# Shaping a Nanobody Against a Virulence Factor Domain

A tryptophan, the bulkiest of the amino acids, sits on a strand at the site we study today. It belongs to our target, a virulence factor domain-containing protein from Actinomycetota, shown here possibly as a single domain.

Target: MVTIFWRDIPAQVRADTADGDTERLLLEPRFQHAIDRAATVAGLTDTHSYVAQWRRESAGIDGEPAAAAHARAAELDRAYPRDRLEALVANGGLEPPSPEPRSEEEQTHP

Starting nanobody: QVQLVETGGGLVQPGGSLRLSCAASGFSIEYDIMGWARQVPGKGLEWVSRIGLTGFPFYQDSVKGRFTISRDNAKSTVYLQMNSLKPEDTAVYYCAKLWIEYGELEVLWGQGTQVTVSS

Predicted complex (target, then binder):
Amino acid sequence: MVTIFWRDIPAQVRADTADGDTERLLLEPRFQHAIDRAATVAGLTDTHSYVAQWRRESAGIDGEPAAAAHARAAELDRAYPRDRLEALVANGGLEPPSPEPRSEEEQTHP
Amino acid sequence: QVQLVETGGGLVQPGGSLRLSCAASGFSIEYDIMGWARQVPGKGLEWVSRIGLTGFPFYQDSVKGRFTISRDNAKSTVYLQMNSLKPEDTAVYYCAKLWIEYGELEVLWGQGTQVTVSS
């Protein structure tokens, strides 16, 4: 299973099916709106700079790909409340420094 | 077969308008960034505009305020409204689909449509 990010803002979830197809799920529109705003804040609005910021995070899945994609999308919706997205936008799409190592903790708990 | 087909080019006088259309076939555009690039005679290919999944646009500085990009996902079509055309806008205009494939950006180009701005 793959989550597609622009910098640190998630946009899509993809899950490959056993028959080689890809299940794609767009996150709620607020995520893409945050990405567009963050790109403006970061000055990364020319096509080359903007597209260079896309990245993926891979995770294994067990069970049905569509169900896994929906569960991941729901998890991301909960993990990125308005305040978190606004902080990301204000920092050009990057996680701001945290008093606690939240980013490292999130990496260790996929 | 996946392809993009541009229409709406032609000859127009300076100050005139054209509306380009880009019809996608063989795929849905709703997951992809769409855009327009142009090949100016004697110059390289340059990006003109792009439009995100939610309709957020970008324009190069030379066309900002004169060109408008839009998308209609239900029709799998992208548009470029070009107003106040100048001779320097003369180019072959290409529609583009941009997507992320296995962590890398991929681009699918259309076949192009000629725009000529001349008296």

Numbering runs sequentially along each chain, without an antibody scheme. Every structure and every effect on binding is a computer's prediction, not a measurement. Each round mutates the baseline, the best binder so far.

## Round 1

Q: The starting binder has no reliable pose, so its contacts are unknown. Is predicted binding lower or higher after Asp32Ile in CDR1 with Thr54Ser and Phe58Leu in CDR2?

A: Lower. The pose remains uncertain, so contacts cannot explain the loss. We keep the starting baseline.

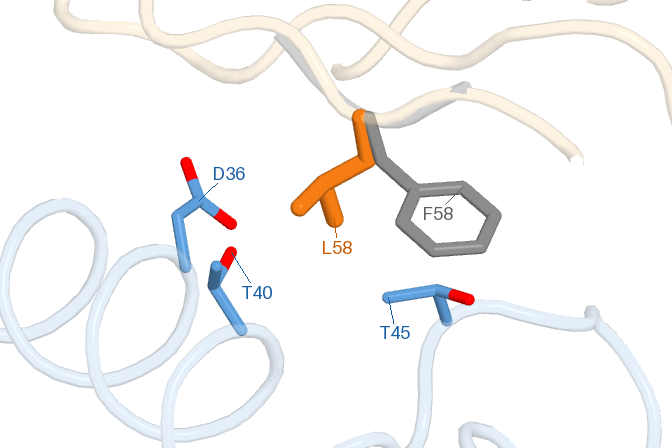
Phe58Leu, with the old side chain (gray) overlaid on the new (orange), and target Asp36, Thr40 and Thr45 (blue). Each close-up shows one of several predicted models, with close polar atoms joined by dashes; a bond that most other predictions lack is treated as absent in the text.

## Round 2

Q: Briefly, what is the expected effect of Glu30Ser, Phe58Met and Gly103Pro, one in each binder loop?

A: Essentially none. The binder still cannot be placed reliably, and the baseline stays.

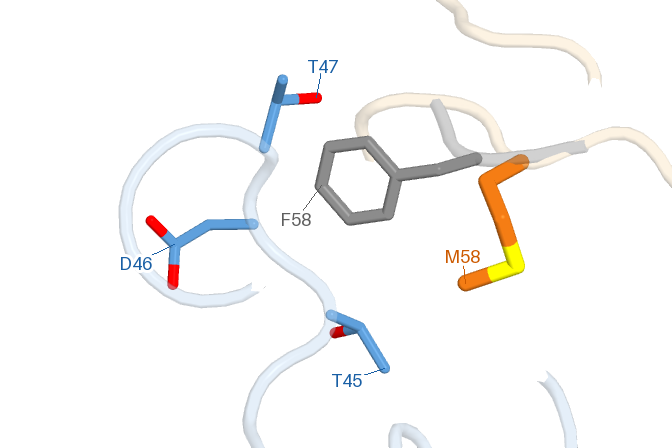
Phe58Met with target Thr45, Asp46 and Thr47.

## Round 3

Q: Is it true that Tyr31Leu, removing a ring from CDR1, would leave binding unaffected?

A: Yes, essentially, in the prediction. No trustworthy pose emerges, and the binder keeps Tyr31.

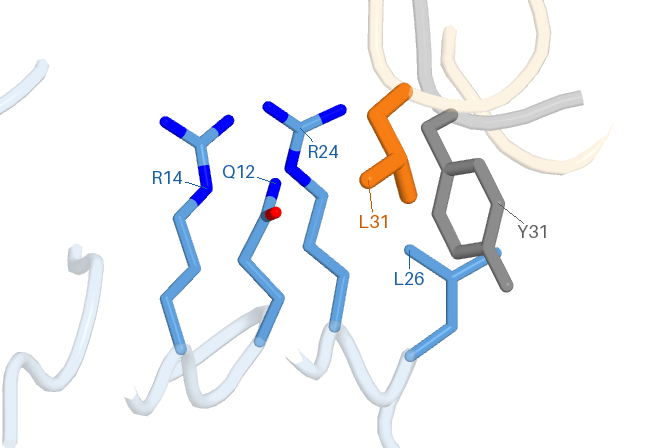
Tyr31Leu with target Gln12, Arg14, Arg24 and Leu26.

## Round 4

Q: Is modelled binding lower or higher after Phe56Tyr and Phe58Ser in CDR2 with Ile100Tyr in CDR3?

A: Lower. Each adds a hydroxyl, but without a settled pose the cause is unclear. All are dropped.

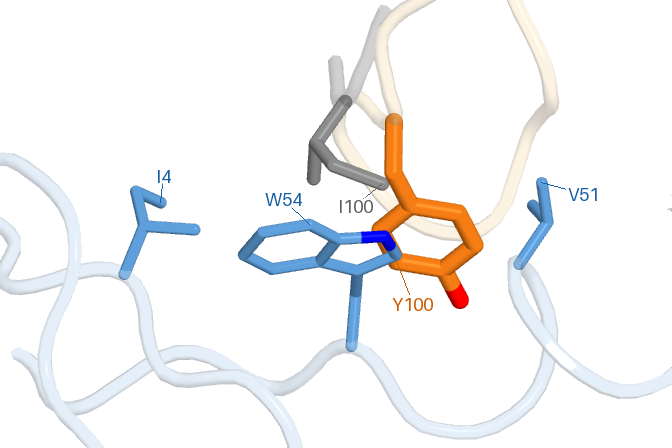
Ile100Tyr with target Ile4, Val51 and Trp54.

## Round 5

Q: What should we expect from Arg50Lys and Phe56Tyr, both conservative CDR2 mutations?

A: Diminished predicted binding, with the pose still unresolved. Phe56Tyr has now appeared in two losing sets, though never alone. The baseline stands.

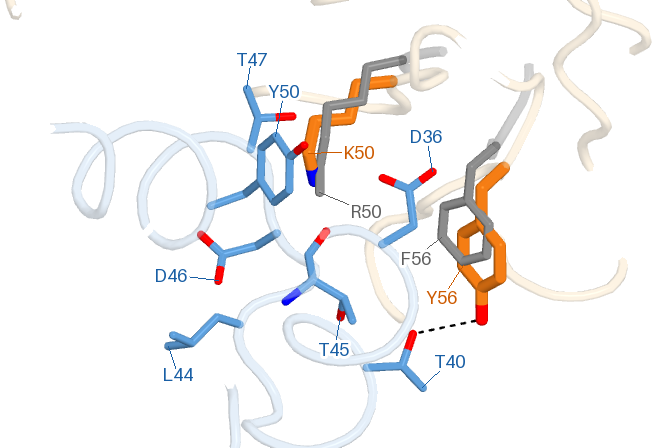
Arg50Lys and Phe56Tyr with target residues including Asp36, Thr45, Thr47 and Tyr50.

## Round 6

Q: Would Tyr102Asp, trading a CDR3 ring for an acid, leave binding unaffected?

A: Yes, computed binding is about the same. Placement remains doubtful, and the mutation is set aside.

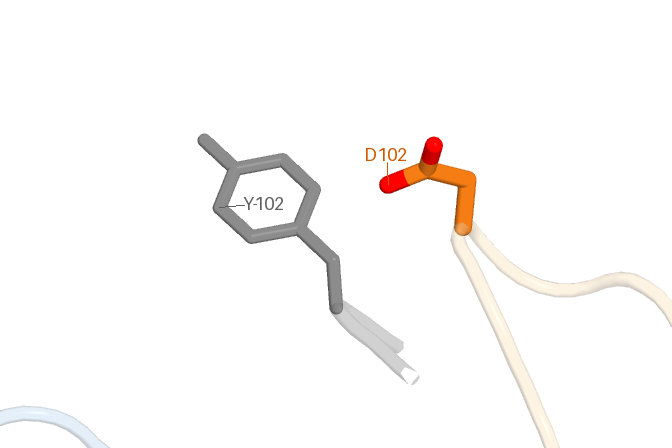
Tyr102Asp, old binder overlaid on the new pose, with no target residue near enough to draw.

## Round 7

Q: Is predicted binding lower or higher after Ile33Tyr in CDR1 with Ile100Leu and Leu105Lys in CDR3?

A: Neither. There is still no dependable interface to interpret, and the baseline is unchanged.

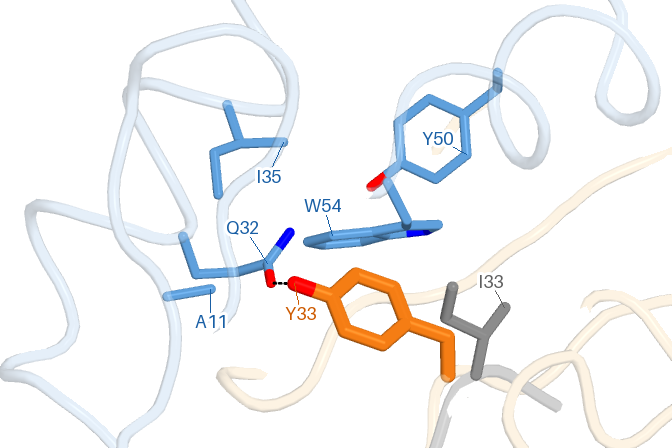
Ile33Tyr with target Ala11, Gln32, Ile35, Tyr50 and Trp54.

## Round 8

Q: A short answer, please: what is the expected effect of Thr54Tyr and Phe58His in CDR2 with Leu105Ala in CDR3?

A: Binding is expected to rise, and all three enter the baseline. A credible pose appears. Binder Tyr54 hydrogen-bonds to the backbone of target Leu27 and rests against Pro29 and Gln32. Binder His58 touches target Thr45 and hydrogen-bonds to its backbone, while binder Ala105 makes no lasting contact. The polar rings plausibly anchor CDR2 to exposed loop backbone, though no mutation can be credited individually.

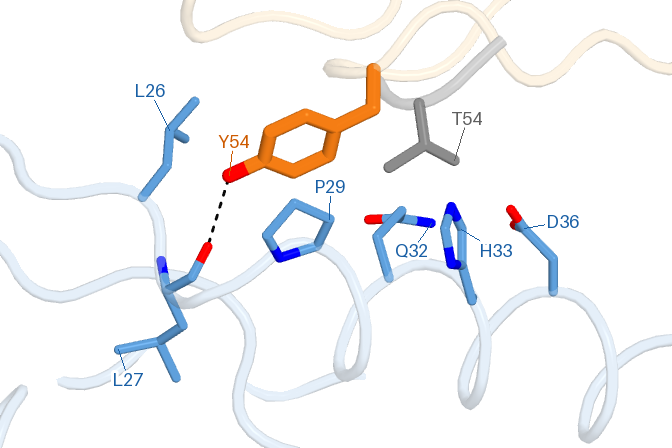
Thr54Tyr with target residues including Leu27, Pro29 and Gln32.

## Round 9

Q: CDR3's Glu104 has no steady partner on the target. Is it true that Glu104Lys would leave binding unaffected?

A: Yes, essentially, as modelled. The backbone of binder Glu101 gains a hydrogen bond to target Arg56, while binder Phe56 and Ile100 lose touch with target Asp36 and Ile4, respectively. The lysine also finds no partner, probably explaining why charge reversal matters little. It is not kept.

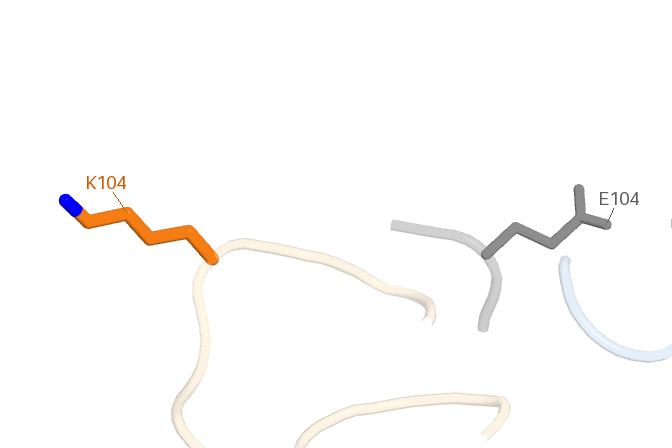
Glu104Lys, old binder overlaid on the new pose, with no target residue within drawing range.

## Round 10

Q: CDR3's Glu101 only grazes target Arg14. Is predicted binding lower or higher after Glu101Asp?

A: Neither, so the baseline stays. The shorter acid forms salt bridges with target Arg14 and Arg24, but binder Ile100 leaves target Ile4. The gain and loss may offset each other.

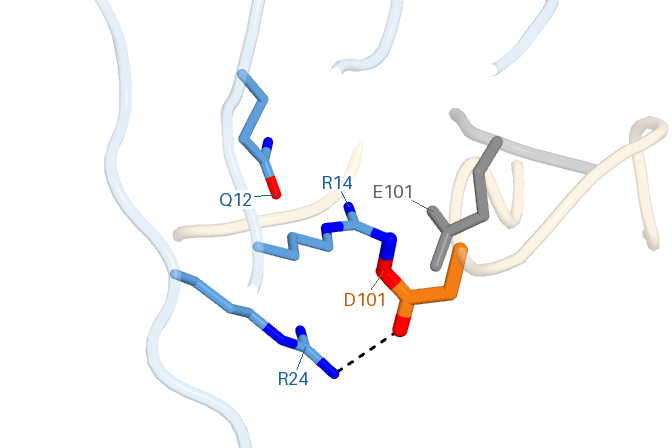
Glu101Asp, old binder overlaid on the new pose, with target Gln12, Arg14 and Arg24.

## Round 11

Q: What do we expect from Glu101Met, which removes that same acid brushing target Arg14?

A: No appreciable effect on predicted binding. Methionine makes no stable contact, suggesting that the glutamate contributes little. The baseline holds.

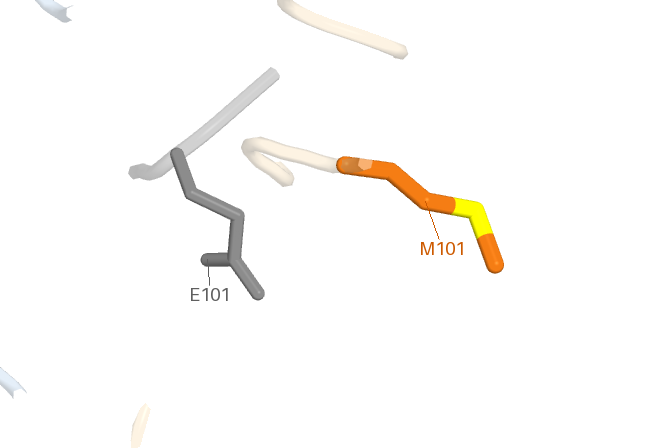
Glu101Met, old binder overlaid on the new pose, with no target residue close enough to show.

## Round 12

Q: CDR1's Tyr31 lies against target Arg24 and Leu26, and binder Glu101 skims target Arg14. Would Tyr31Phe with Glu101Asp leave binding unaffected?

A: No, predicted binding rises, and both are carried forward. Binder Phe31 keeps the same neighbours. Binder Asp101 packs against target Arg24, forms a salt bridge with it, and hydrogen-bonds through its own backbone to target Arg14. Since Glu101Asp alone changes little, Tyr31Phe appears to matter, by itself or with the aspartate. Perhaps a ring without a hydroxyl better suits the nonpolar surface of target Leu26.

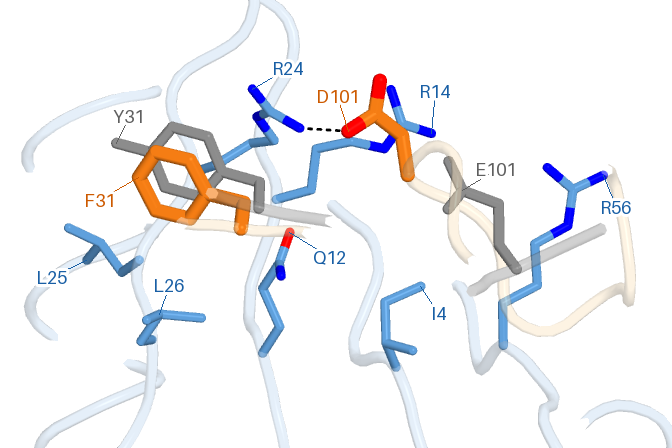
Tyr31Phe and Glu101Asp with target residues including Arg14, Arg24 and Leu26.

## Round 13

Q: CDR2's His58 touches target Thr45 and hydrogen-bonds to its backbone. Is modelled binding lower or higher after His58Tyr?

A: Lower, so histidine stays. Tyrosine instead packs against and hydrogen-bonds to target Asp36. The binder's framework Trp47 gains contact with target Thr45 and Asp46, but binder Arg50 loses its hydrogen bond to target Thr47. The longer side chain seems to disrupt the polar network around this target loop.

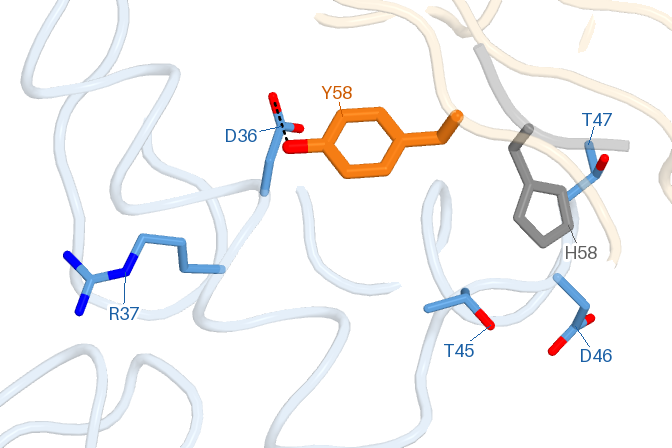
His58Tyr with target Asp36, Arg37, Thr45, Asp46 and Thr47.

## Round 14

Q: Binder Arg50 hydrogen-bonds to target Thr47 and the Thr45 backbone, and leans on target Tyr50. Binder Tyr54 meets target Pro29 and Gln32, while binder Asp101 engages target Arg14 and Arg24. What is the expected effect of Arg50Gln, Tyr54Val and Asp101Trp?

A: Binding is expected to fall sharply, and the set is rejected. The pose is no longer reliable. Removing both charges and a ring probably strips several anchors at once, though we cannot apportion the damage.

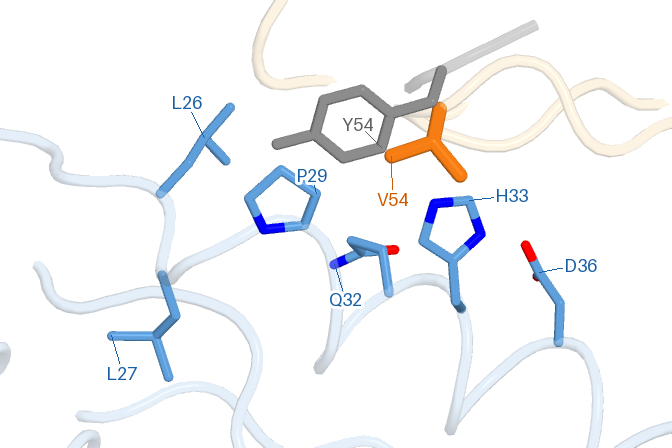
Tyr54Val with target residues including Leu27, Pro29 and Gln32.

## Round 15

Q: In this baseline, Ser28 in CDR1, Gly55 in CDR2 and Ile100 in CDR3 all lack persistent target contacts. Is it true that Ser28Glu, Gly55Asp and Ile100Leu would leave binding unaffected?

A: No, predicted binding rises greatly, and all join the baseline. Binder Leu100 nestles against target Ile4 and Trp54, binder Glu28 just reaches target Arg24, and binder Asp55 has no steady partner. Binder Phe31 adds packing with target Gln12 and a backbone hydrogen bond to target Arg14, which also forms a salt bridge with binder Asp32. Binder Tyr54 loses contact with target Gln32.

Leucine's branching may fit the hydrophobic patch better, and added negative charge may suit the arginines. These effects are not separated, and Ile100Leu brings no gain in round 7, with different companions and no settled pose.

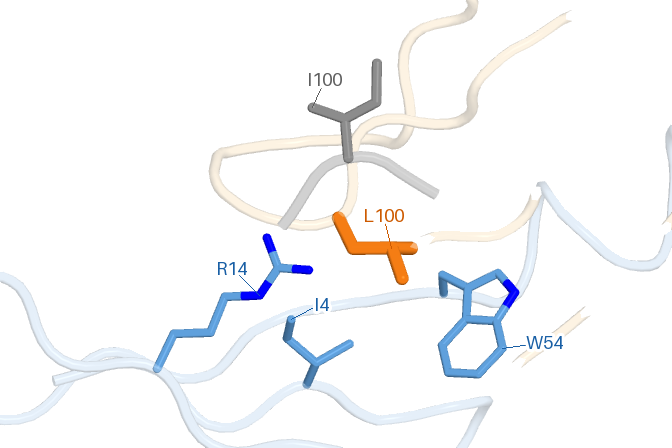
Ile100Leu with target Ile4, Arg14 and Trp54.

## Round 16

Q: CDR2's Gly52 makes no consistent contact with the target. Is computed binding lower or higher after Gly52Ala?

A: Higher, and we keep it. The new methyl meets target Gln32, while binder Leu53 gains packing with target Ala11, and binder Tyr54 with target Leu27. Alanine probably fills a small gap and may steady the loop.

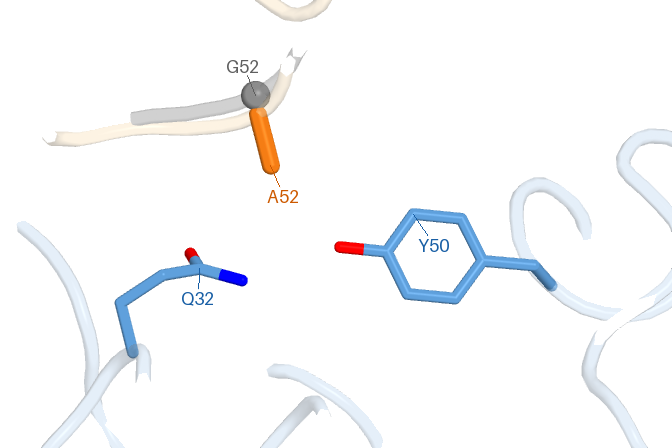
Gly52Ala with target Gln32 and Tyr50.

## What the target wants

The round 16 design is the best overall, with a confidently modelled interface and far better predicted binding than the start. It carries Ser28Glu, Tyr31Phe, Gly52Ala, Thr54Tyr, Gly55Asp, Phe58His, Ile100Leu, Glu101Asp and Leu105Ala.

Final nanobody: QVQLVETGGGLVQPGGSLRLSCAASGFEIEFDIMGWARQVPGKGLEWVSRIALYDFPHYQDSVKGRFTISRDNAKSTVYLQMNSLKPEDTAVYYCAKLWLDYGEAEVLWGQGTQVTVSS

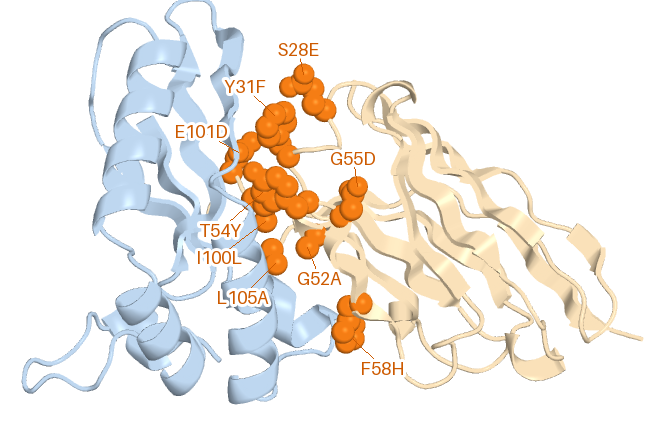
The final complex, target pale blue and binder pale orange, with side chains changed from the start as orange spheres.

Along the target's strands, the predictions favor hydrophobic side chains flanked by acids. Binder Phe31 covers target Gln12, Arg24 and Leu26, and binder Ile33 and Leu100 meet target Trp54. Beside them, binder Asp32 pairs with target Arg14, and binder Asp101 with target Arg14 and Arg24.

In CDR2, they favor a small alanine at 52 against target Gln32, a tyrosine at 54 along target Leu26 to Pro29, and hydrogen-bonding Arg50 and His58 at the backbone of target Thr45.

They argue against tyrosine at binder position 58, and against replacing binder Arg50, Tyr54 and Asp101 together. They also offer little reward for reversing a charge that has no partner, or for gaining salt bridges while hydrophobic packing slips away.